Mutating a nanobody against a bacterial ferredoxin

The target is a bacterial ferredoxin, from a family of small iron–sulfur proteins that carry electrons.

Target sequence: MMKMPMSDDDFEIYPENVPGKYFVKNLCIDCQLCADIAPKNFACNEDEEYHYVIKQPENAEEEAQVIEALEYCPTESIDIFNDEIE

The binder is a 120-residue nanobody, numbered sequentially rather than by an antibody scheme.

Starting sequence: QVQLQESGGGLVQAGGSLRLSCAASGRLDDNPIMAWFRQTPGKEREFVAAIIMINGRPLYADSVKGRLTISRGNAKNTVSLQMNVLKPDDTAVYYCAAKEPGRSYSYSYWGQGTQVTVSS

Computed backbone of the complex, before any changes:
């Protein structure tokens, strides 16, 4: 029985994340999936070997891609700030 | 109802090998991600490896790259974790988990765990 809601507020996020609805937590294993799925919204810090949000989604297509990236993330590192529902 | 069952744990000396297996029963989506996590007492669970079941793409934590290999098993919804060059730090309970992209971004199904103990 593993739920994420209790620990979502006790995380560190990568500093390069552009402020907004989506972010990458300090659990990323640099698997490239998020950039493959949502190439406009995620970028790689190659020196530290992780990905971060470089652009928040600006339209429905980008939003769907970011959600898909979040759904495929193997470490559950991509998450949503719980301050608005779109 | 999906159930996951791990097997293959045990005691091994440092430098040795083990092969873990996990089988899912019940109805998983056609495209699950299956993963291994591990946990030592008093610590949070740690991601080890995952595999995208539809295409076999493996994903590894840095701490295990080159030593552990995740692969699809011969039976449907079965995964294996080949563990080589084991270290005492690999000692943990290993859990199999599964998630279904399109339904959730969290692992919804977990096995009971299998103990791996690596002695020096």
């Amino acid at each position: 029985m593993m739920k994420m809601p209790m620990s979502d507020d006790d995380f560190e996020i990568y500093p390069e994340n552009v402020p907004g609805k989506y972010f990458v937590k300090n659990l990323c294993i640099d698997c490239q999936l998020c950039a493959d799925i949502a190439p406009k919204n995620f970028a790689c810090n190659e020196d530290e070997e992780y990905h971060y949000v470089i652009k928040q989604p600006e339209n429905a297509e980008e939003e769907a891609q970011v959600i898909e990236a979040l759904e495929y993330c193997p470490t559950e590192s991509i998450d949503i700030f719980n301050d608005e529902i779109e | 109802q999906v159930q996951l069952q791990e097997s293959g744990g045990g005691l091994v000396q440092a430098g040795g090998s083990l092969r873990l297996s996990c089988a899912a029963s019940g109805r998983l989506d056609d495209n699950p991600i299956m993963a291994w996590f591990r946990q030592t007492p008093g610590k949070e669970r740690e991601f080890v490896a995952a595999i995208i079941m539809i295409n076999g793409r493996p994903l590894y934590a840095d701490s295990v790259k080159g030593r552990l290999t995740i692969s699809r098993g011969n039976a449907k919804n079965t995964v294996s974790l080949q563990m080589n060059v084991l270290k005492p730090d690999d000692t943990a309970v290993y859990y199999c988990a599964a998630k279904e992209p399109g339904r959730s971004y969290s692992y919804s199904y977990w096995g009971q765990g299998t103990q791996v103990t690596v002695s020096s």

The site centres on target residues L70 to E76, where a helix runs into a loop, with a neighbouring patch from I29 to D36. It mixes hydrophobic surface with acidic side chains. All structures and outcomes here are computed predictions, with no binding experiments behind them. Each trial mutates the best design so far, called the reference, and is compared with it.

1. True or false: Y107F would boost predicted affinity. Binder Y107, in CDR3, rests against target P74 and E76, hydrogen bonds to P74's backbone, and uses its own backbone to bond to E76. Result: False; predicted affinity falls sharply, and no reliable binding pose emerges. Phenylalanine lacks only the hydroxyl, so that group's hydrogen bond is probably an anchor.

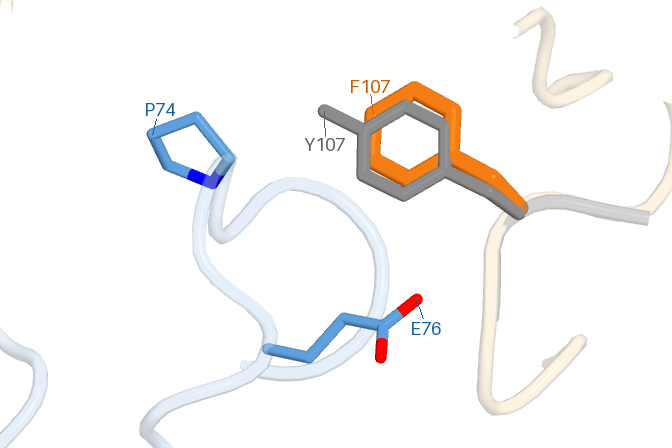
Y107F overlaid on the reference pose near target P74 and E76, with the old side chain gray, the new one orange and target residues blue. These views use one predicted model apiece and draw its polar contacts as dashes; some don't hold up in repeat predictions, and the text doesn't count them.

2. What is I33F/R57L/P101H/S106T likely to do to binding? Binder I33 touches target Y72, P101 touches E71 and Y72, and S106 grazes E76. Binder R57 contacts target L33, bonds to C31's backbone and forms a salt bridge with D36. Result: It is predicted to diminish binding greatly. The complex cannot be placed with confidence. Leucine cannot make arginine's polar bonds, which is one plausible cause among these simultaneous changes.

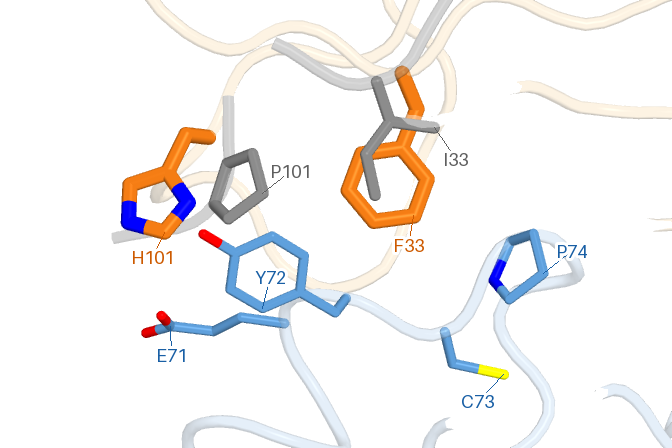
I33F and P101H beside target E71, Y72, C73 and P74.

3. Is binding lost with S106N? Binder S106, in CDR3, only brushes target E76. Result: Yes, predicted binding declines. The pose becomes uncertain, which serine's faint contact does not explain.

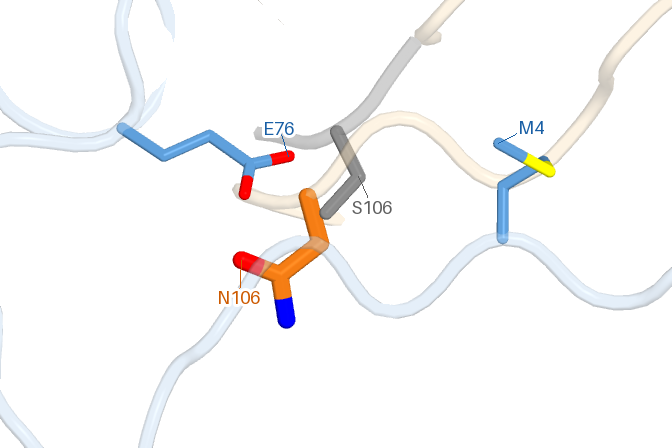
S106N with target M4 and E76.

4. Should P101R/S108E go into the affinity-maturation round? Binder P101 lies against target E71 and Y72, while S108, also in CDR3, has no consistent contact. Result: No; the pair is predicted to undermine binding, and yields no dependable pose. Losing proline's rigidity or bringing glutamate toward an acidic target could be responsible, but this trial cannot separate them.

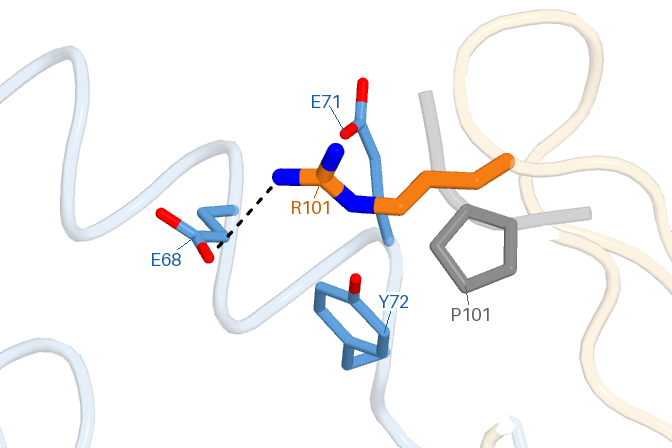
P101R near target E68, E71 and Y72.

5. Would you expect Y107R to destabilise the complex? The binder's tyrosine both packs and hydrogen bonds at target P74 and E76. Result: Yes, the modelled complex is likely destabilised. No convincing pose is found. Arginine's charge looks suitable beside E76, but apparently cannot replace a ring that holds a hydroxyl in position.

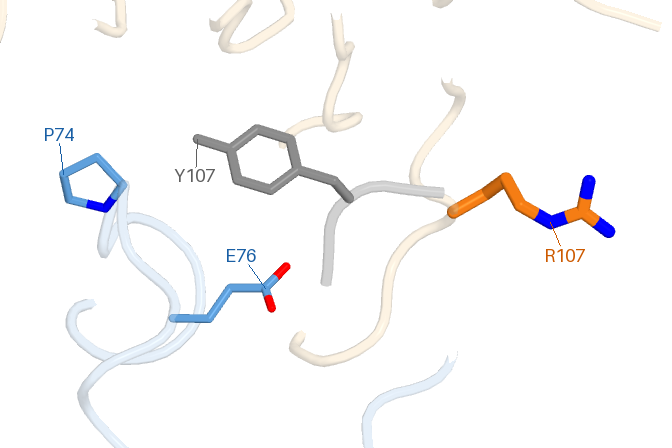
Y107R overlaid on the reference pose beside target P74 and E76.

6. Could S106T tighten the binder's grip? The binder's serine sits just within reach of target E76. Result: No, predicted binding stays about level, and the reference is unchanged. Threonine packs against E76, and binder F37 and E44 pick up target M6 and S7. However, binder N31 loses its bond to target Y72, and P101 its contact with E71. The gains and losses may cancel.

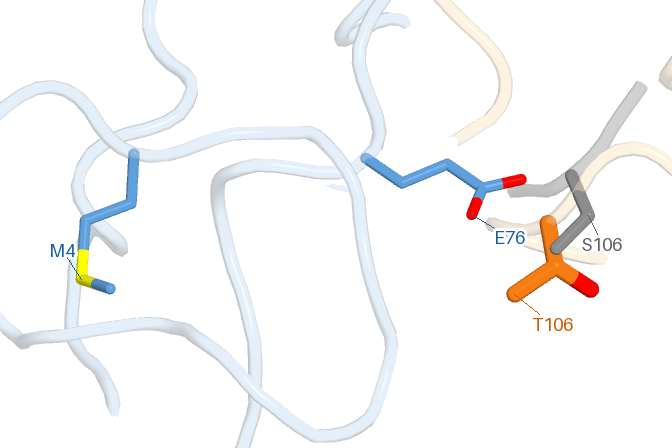
S106T with target M4 and E76.

7. True or false: P101W would raise predicted affinity. The binder's compact proline nestles against target E71 and Y72. Result: False; predicted affinity drops steeply, with no trustworthy pose. A large, rigid indole may fit poorly against this helix, and offers no charge to complement its glutamates.

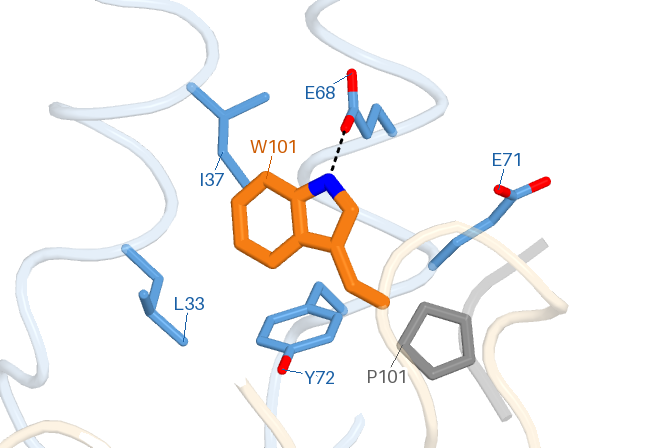
P101W among target L33, I37, E68, E71 and Y72.

8. What is N31M/A50T/K99Q/Y105F likely to do to binding? Binder N31 hydrogen bonds to target Y72, and A50 skims P74. Binder K99 bonds to the backbone of target E71 and C73, while Y105 touches L70, E71 and I80. Result: It is expected to weaken binding greatly. No pose is well supported. Lysine's charged tip suits the backbone carbonyls at a helix end, so K99Q is a suspect, though it is not tested alone.

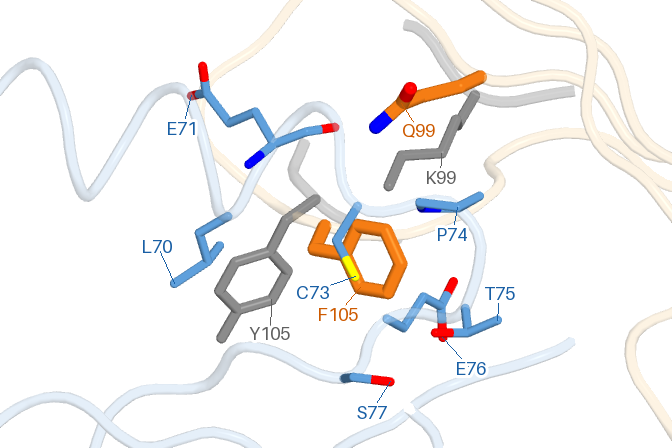
Y105F and K99Q overlaid on the reference pose along target L70, E71 and C73 to S77.

9. Is binding lost with N31F/S104E? Binder N31, in CDR1, bonds to target Y72, and S104, in CDR3, lightly touches E71. Result: Yes, predicted binding declines severely, leaving the pose unresolved. Phenylalanine removes a polar side chain, and glutamate may be repelled by target E71. Either could matter.

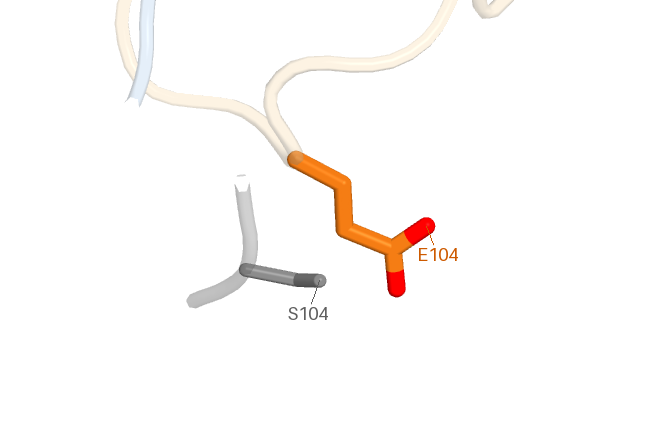
S104E, with no target residue close enough to be drawn.

10. Should I33M go into the affinity-maturation round? Binder I33, in CDR1, leans on target Y72. Result: Yes; it is predicted to boost binding, and this design becomes the reference. Methionine keeps the Y72 contact and also reaches target P74. Its longer, unbranched chain probably follows this hydrophobic surface better.

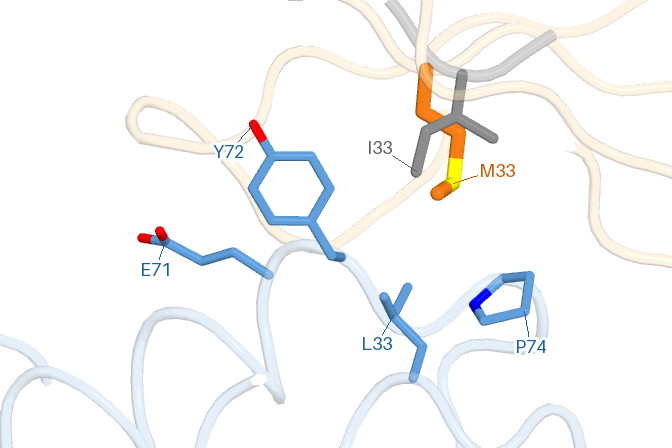
I33M beside target L33, E71, Y72 and P74.

11. Would you expect P101R/S106R to destabilise the complex? Binder P101 still meets target E71 and Y72, and S106 still grazes E76. Result: No, the modelled complex is likely stabilised, and both mutations join the reference. Binder R101 forms a salt bridge with target E71, and packs and hydrogen bonds with Y72. Binder R106 packs on target E76 and pairs with D8 and D79, despite approaching the positive K25. Charge complementarity plausibly outweighs losses such as binder G102's bond to target E71. Neither arginine earns sole credit, and P101R fared differently in trial 4, alongside S108E and without M33.

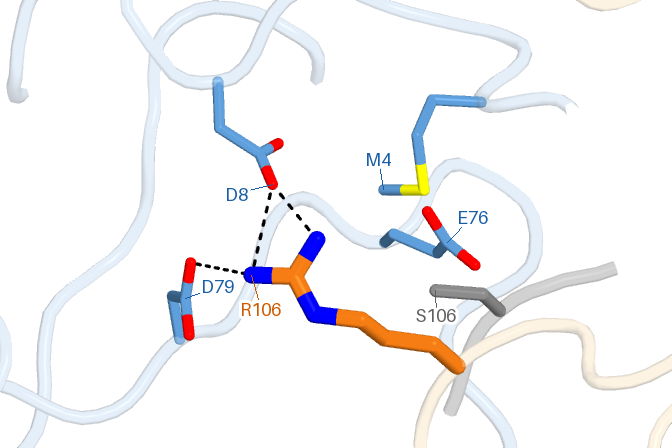
S106R with target M4, D8, E76 and D79.

12. Could Y107E strengthen predicted binding? Binder Y107 retains its packing and hydrogen bonds at target P74 and E76. Result: No, it is predicted to reduce binding drastically. No credible pose remains. Glutamate probably fails by removing the ring and hydroxyl while placing a negative charge beside E76.

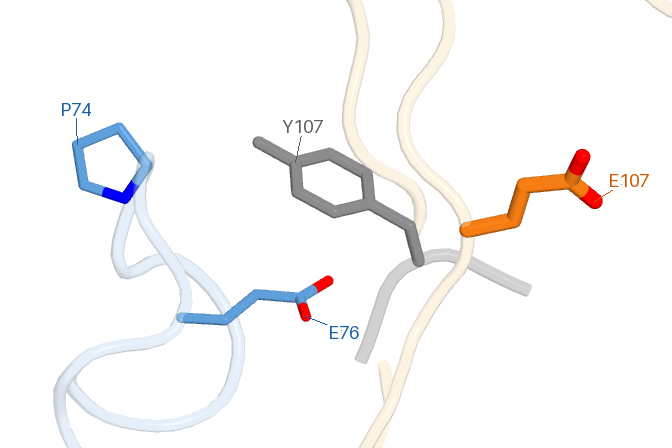
Y107E beside target P74 and E76.

13. True or false: P58T/Y105R would boost predicted affinity. Binder P58, in CDR2, makes no lasting contact. Binder Y105 covers target L70, E71 and I80, and now hydrogen bonds to D79. Result: False; predicted affinity goes down. Binder T58 stays clear of the target, while R105 touches target L70 and forms salt bridges with D79 and D83. Binder F37 and R45 lose their contacts with target M6 and P5. New salt bridges are evidently no guarantee, and the cost could come from either mutation.

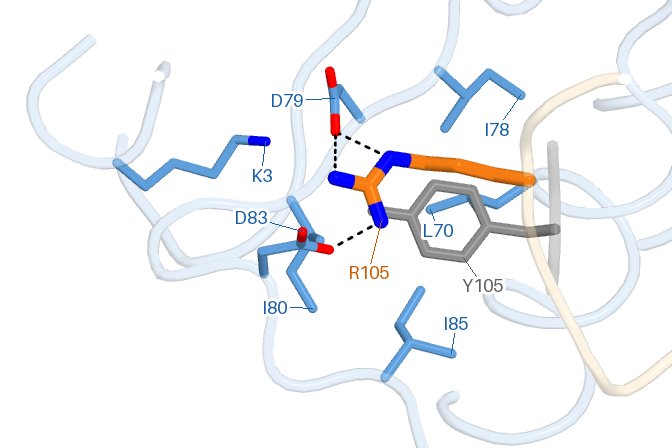
Y105R among target residues including L70, D79, I80 and D83.

14. What is D30S/N55G/S104G/Y105R likely to do to binding? Binder D30, N55 and S104 have no stable contacts in the reference, while Y105 meets target L70, E71, D79 and I80. Result: It is predicted to enhance binding, and all four mutations enter the reference. Binder G104 makes a backbone hydrogen bond to target E71. Binder R105 packs on target L70, pairs with D79 and bonds to E76's backbone, though K25 is close. Binder S30 skims target Y72, and G55 touches nothing consistently. Since Y105R also appears in trial 13, its partners seem to matter: glycine may let CDR3 settle closer, and D30S removes a negative charge.

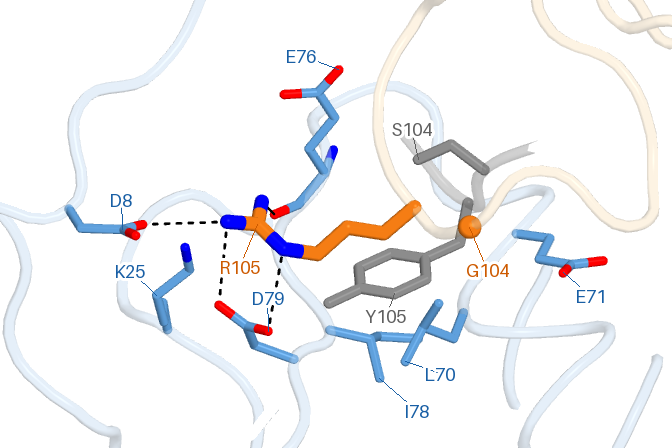
Y105R and S104G with target residues including K25, L70, E71, E76 and D79.

15. Is binding lost with Y107P? Binder Y107 holds target P74 and E76 through its side chain and backbone. Result: Yes, predicted binding declines sharply. Proline only grazes E76, and binder M33 and L59 also lose target P74. With neither a hydroxyl nor a backbone NH, proline probably loosens the whole patch.

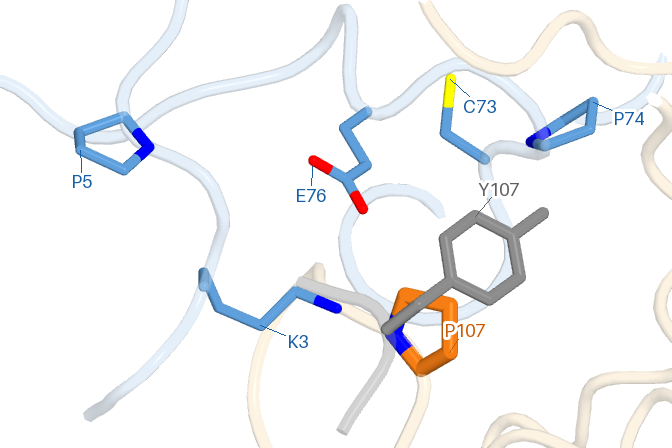
Y107P near target residues including C73, P74 and E76.

16. Should G104S go into the affinity-maturation round? This restores the original serine where binder G104 bonds through its backbone to target E71. Result: No; it is predicted to undermine binding. Serine merely brushes E71, and binder R105 loses its bond to target E76's backbone. This single reversal supports a contribution from glycine in trial 14, perhaps by allowing a loop shape that serine disfavours.

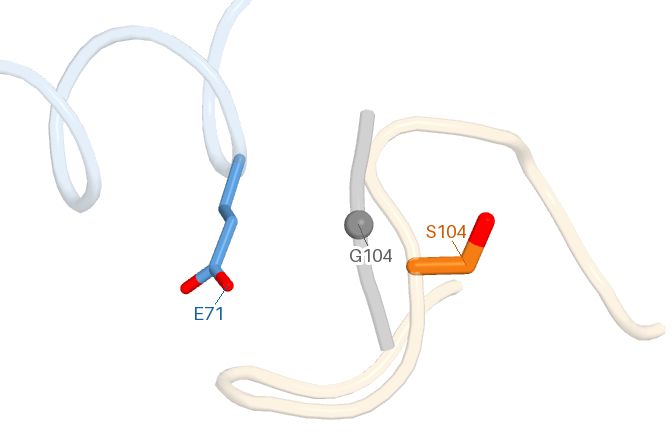
G104S beside target E71.

The best design overall is that of trial 14, carrying D30S/I33M/N55G/P101R/S104G/Y105R/S106R. It is predicted to bind far better than the start, with a confidently modelled interface.

Final sequence: QVQLQESGGGLVQAGGSLRLSCAASGRLDSNPMMAWFRQTPGKEREFVAAIIMIGGRPLYADSVKGRLTISRGNAKNTVSLQMNVLKPDDTAVYYCAAKERGRGRRYSYWGQGTQVTVSS

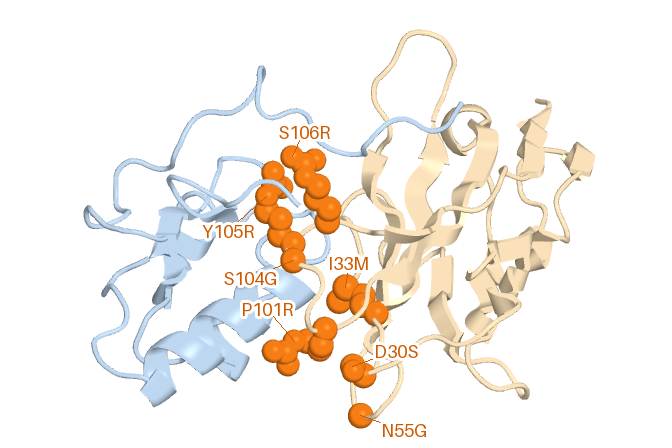
The final complex, with the target pale blue, the binder pale orange and side chains that differ from the start shown as orange spheres.

The predictions favor a binder that grips target E71 to E76 through both packing and backbone hydrogen bonds. Tyrosine at binder position 107 is the clearest requirement, since every replacement tried does worse. Flexible, hydrophobic M33 suits target Y72 and P74, and binder F47, I52 and L59 cover the adjoining surface. Binder K99 and R57 supply bonds to the target's backbone and seem worth keeping, although neither is mutated alone.

Around that core, the predictions favor glycine at binder position 104 and, in the right combination, arginines: R101 facing target E68 and E71, and R105 facing D79. Binder R106 ends up only packing on target E76, so its earlier salt bridges look less dependable. The predictions disfavor tryptophan at binder position 101, asparagine at 106 and added glutamates in CDR3, though those at 104 and 108 are tested only alongside other mutations.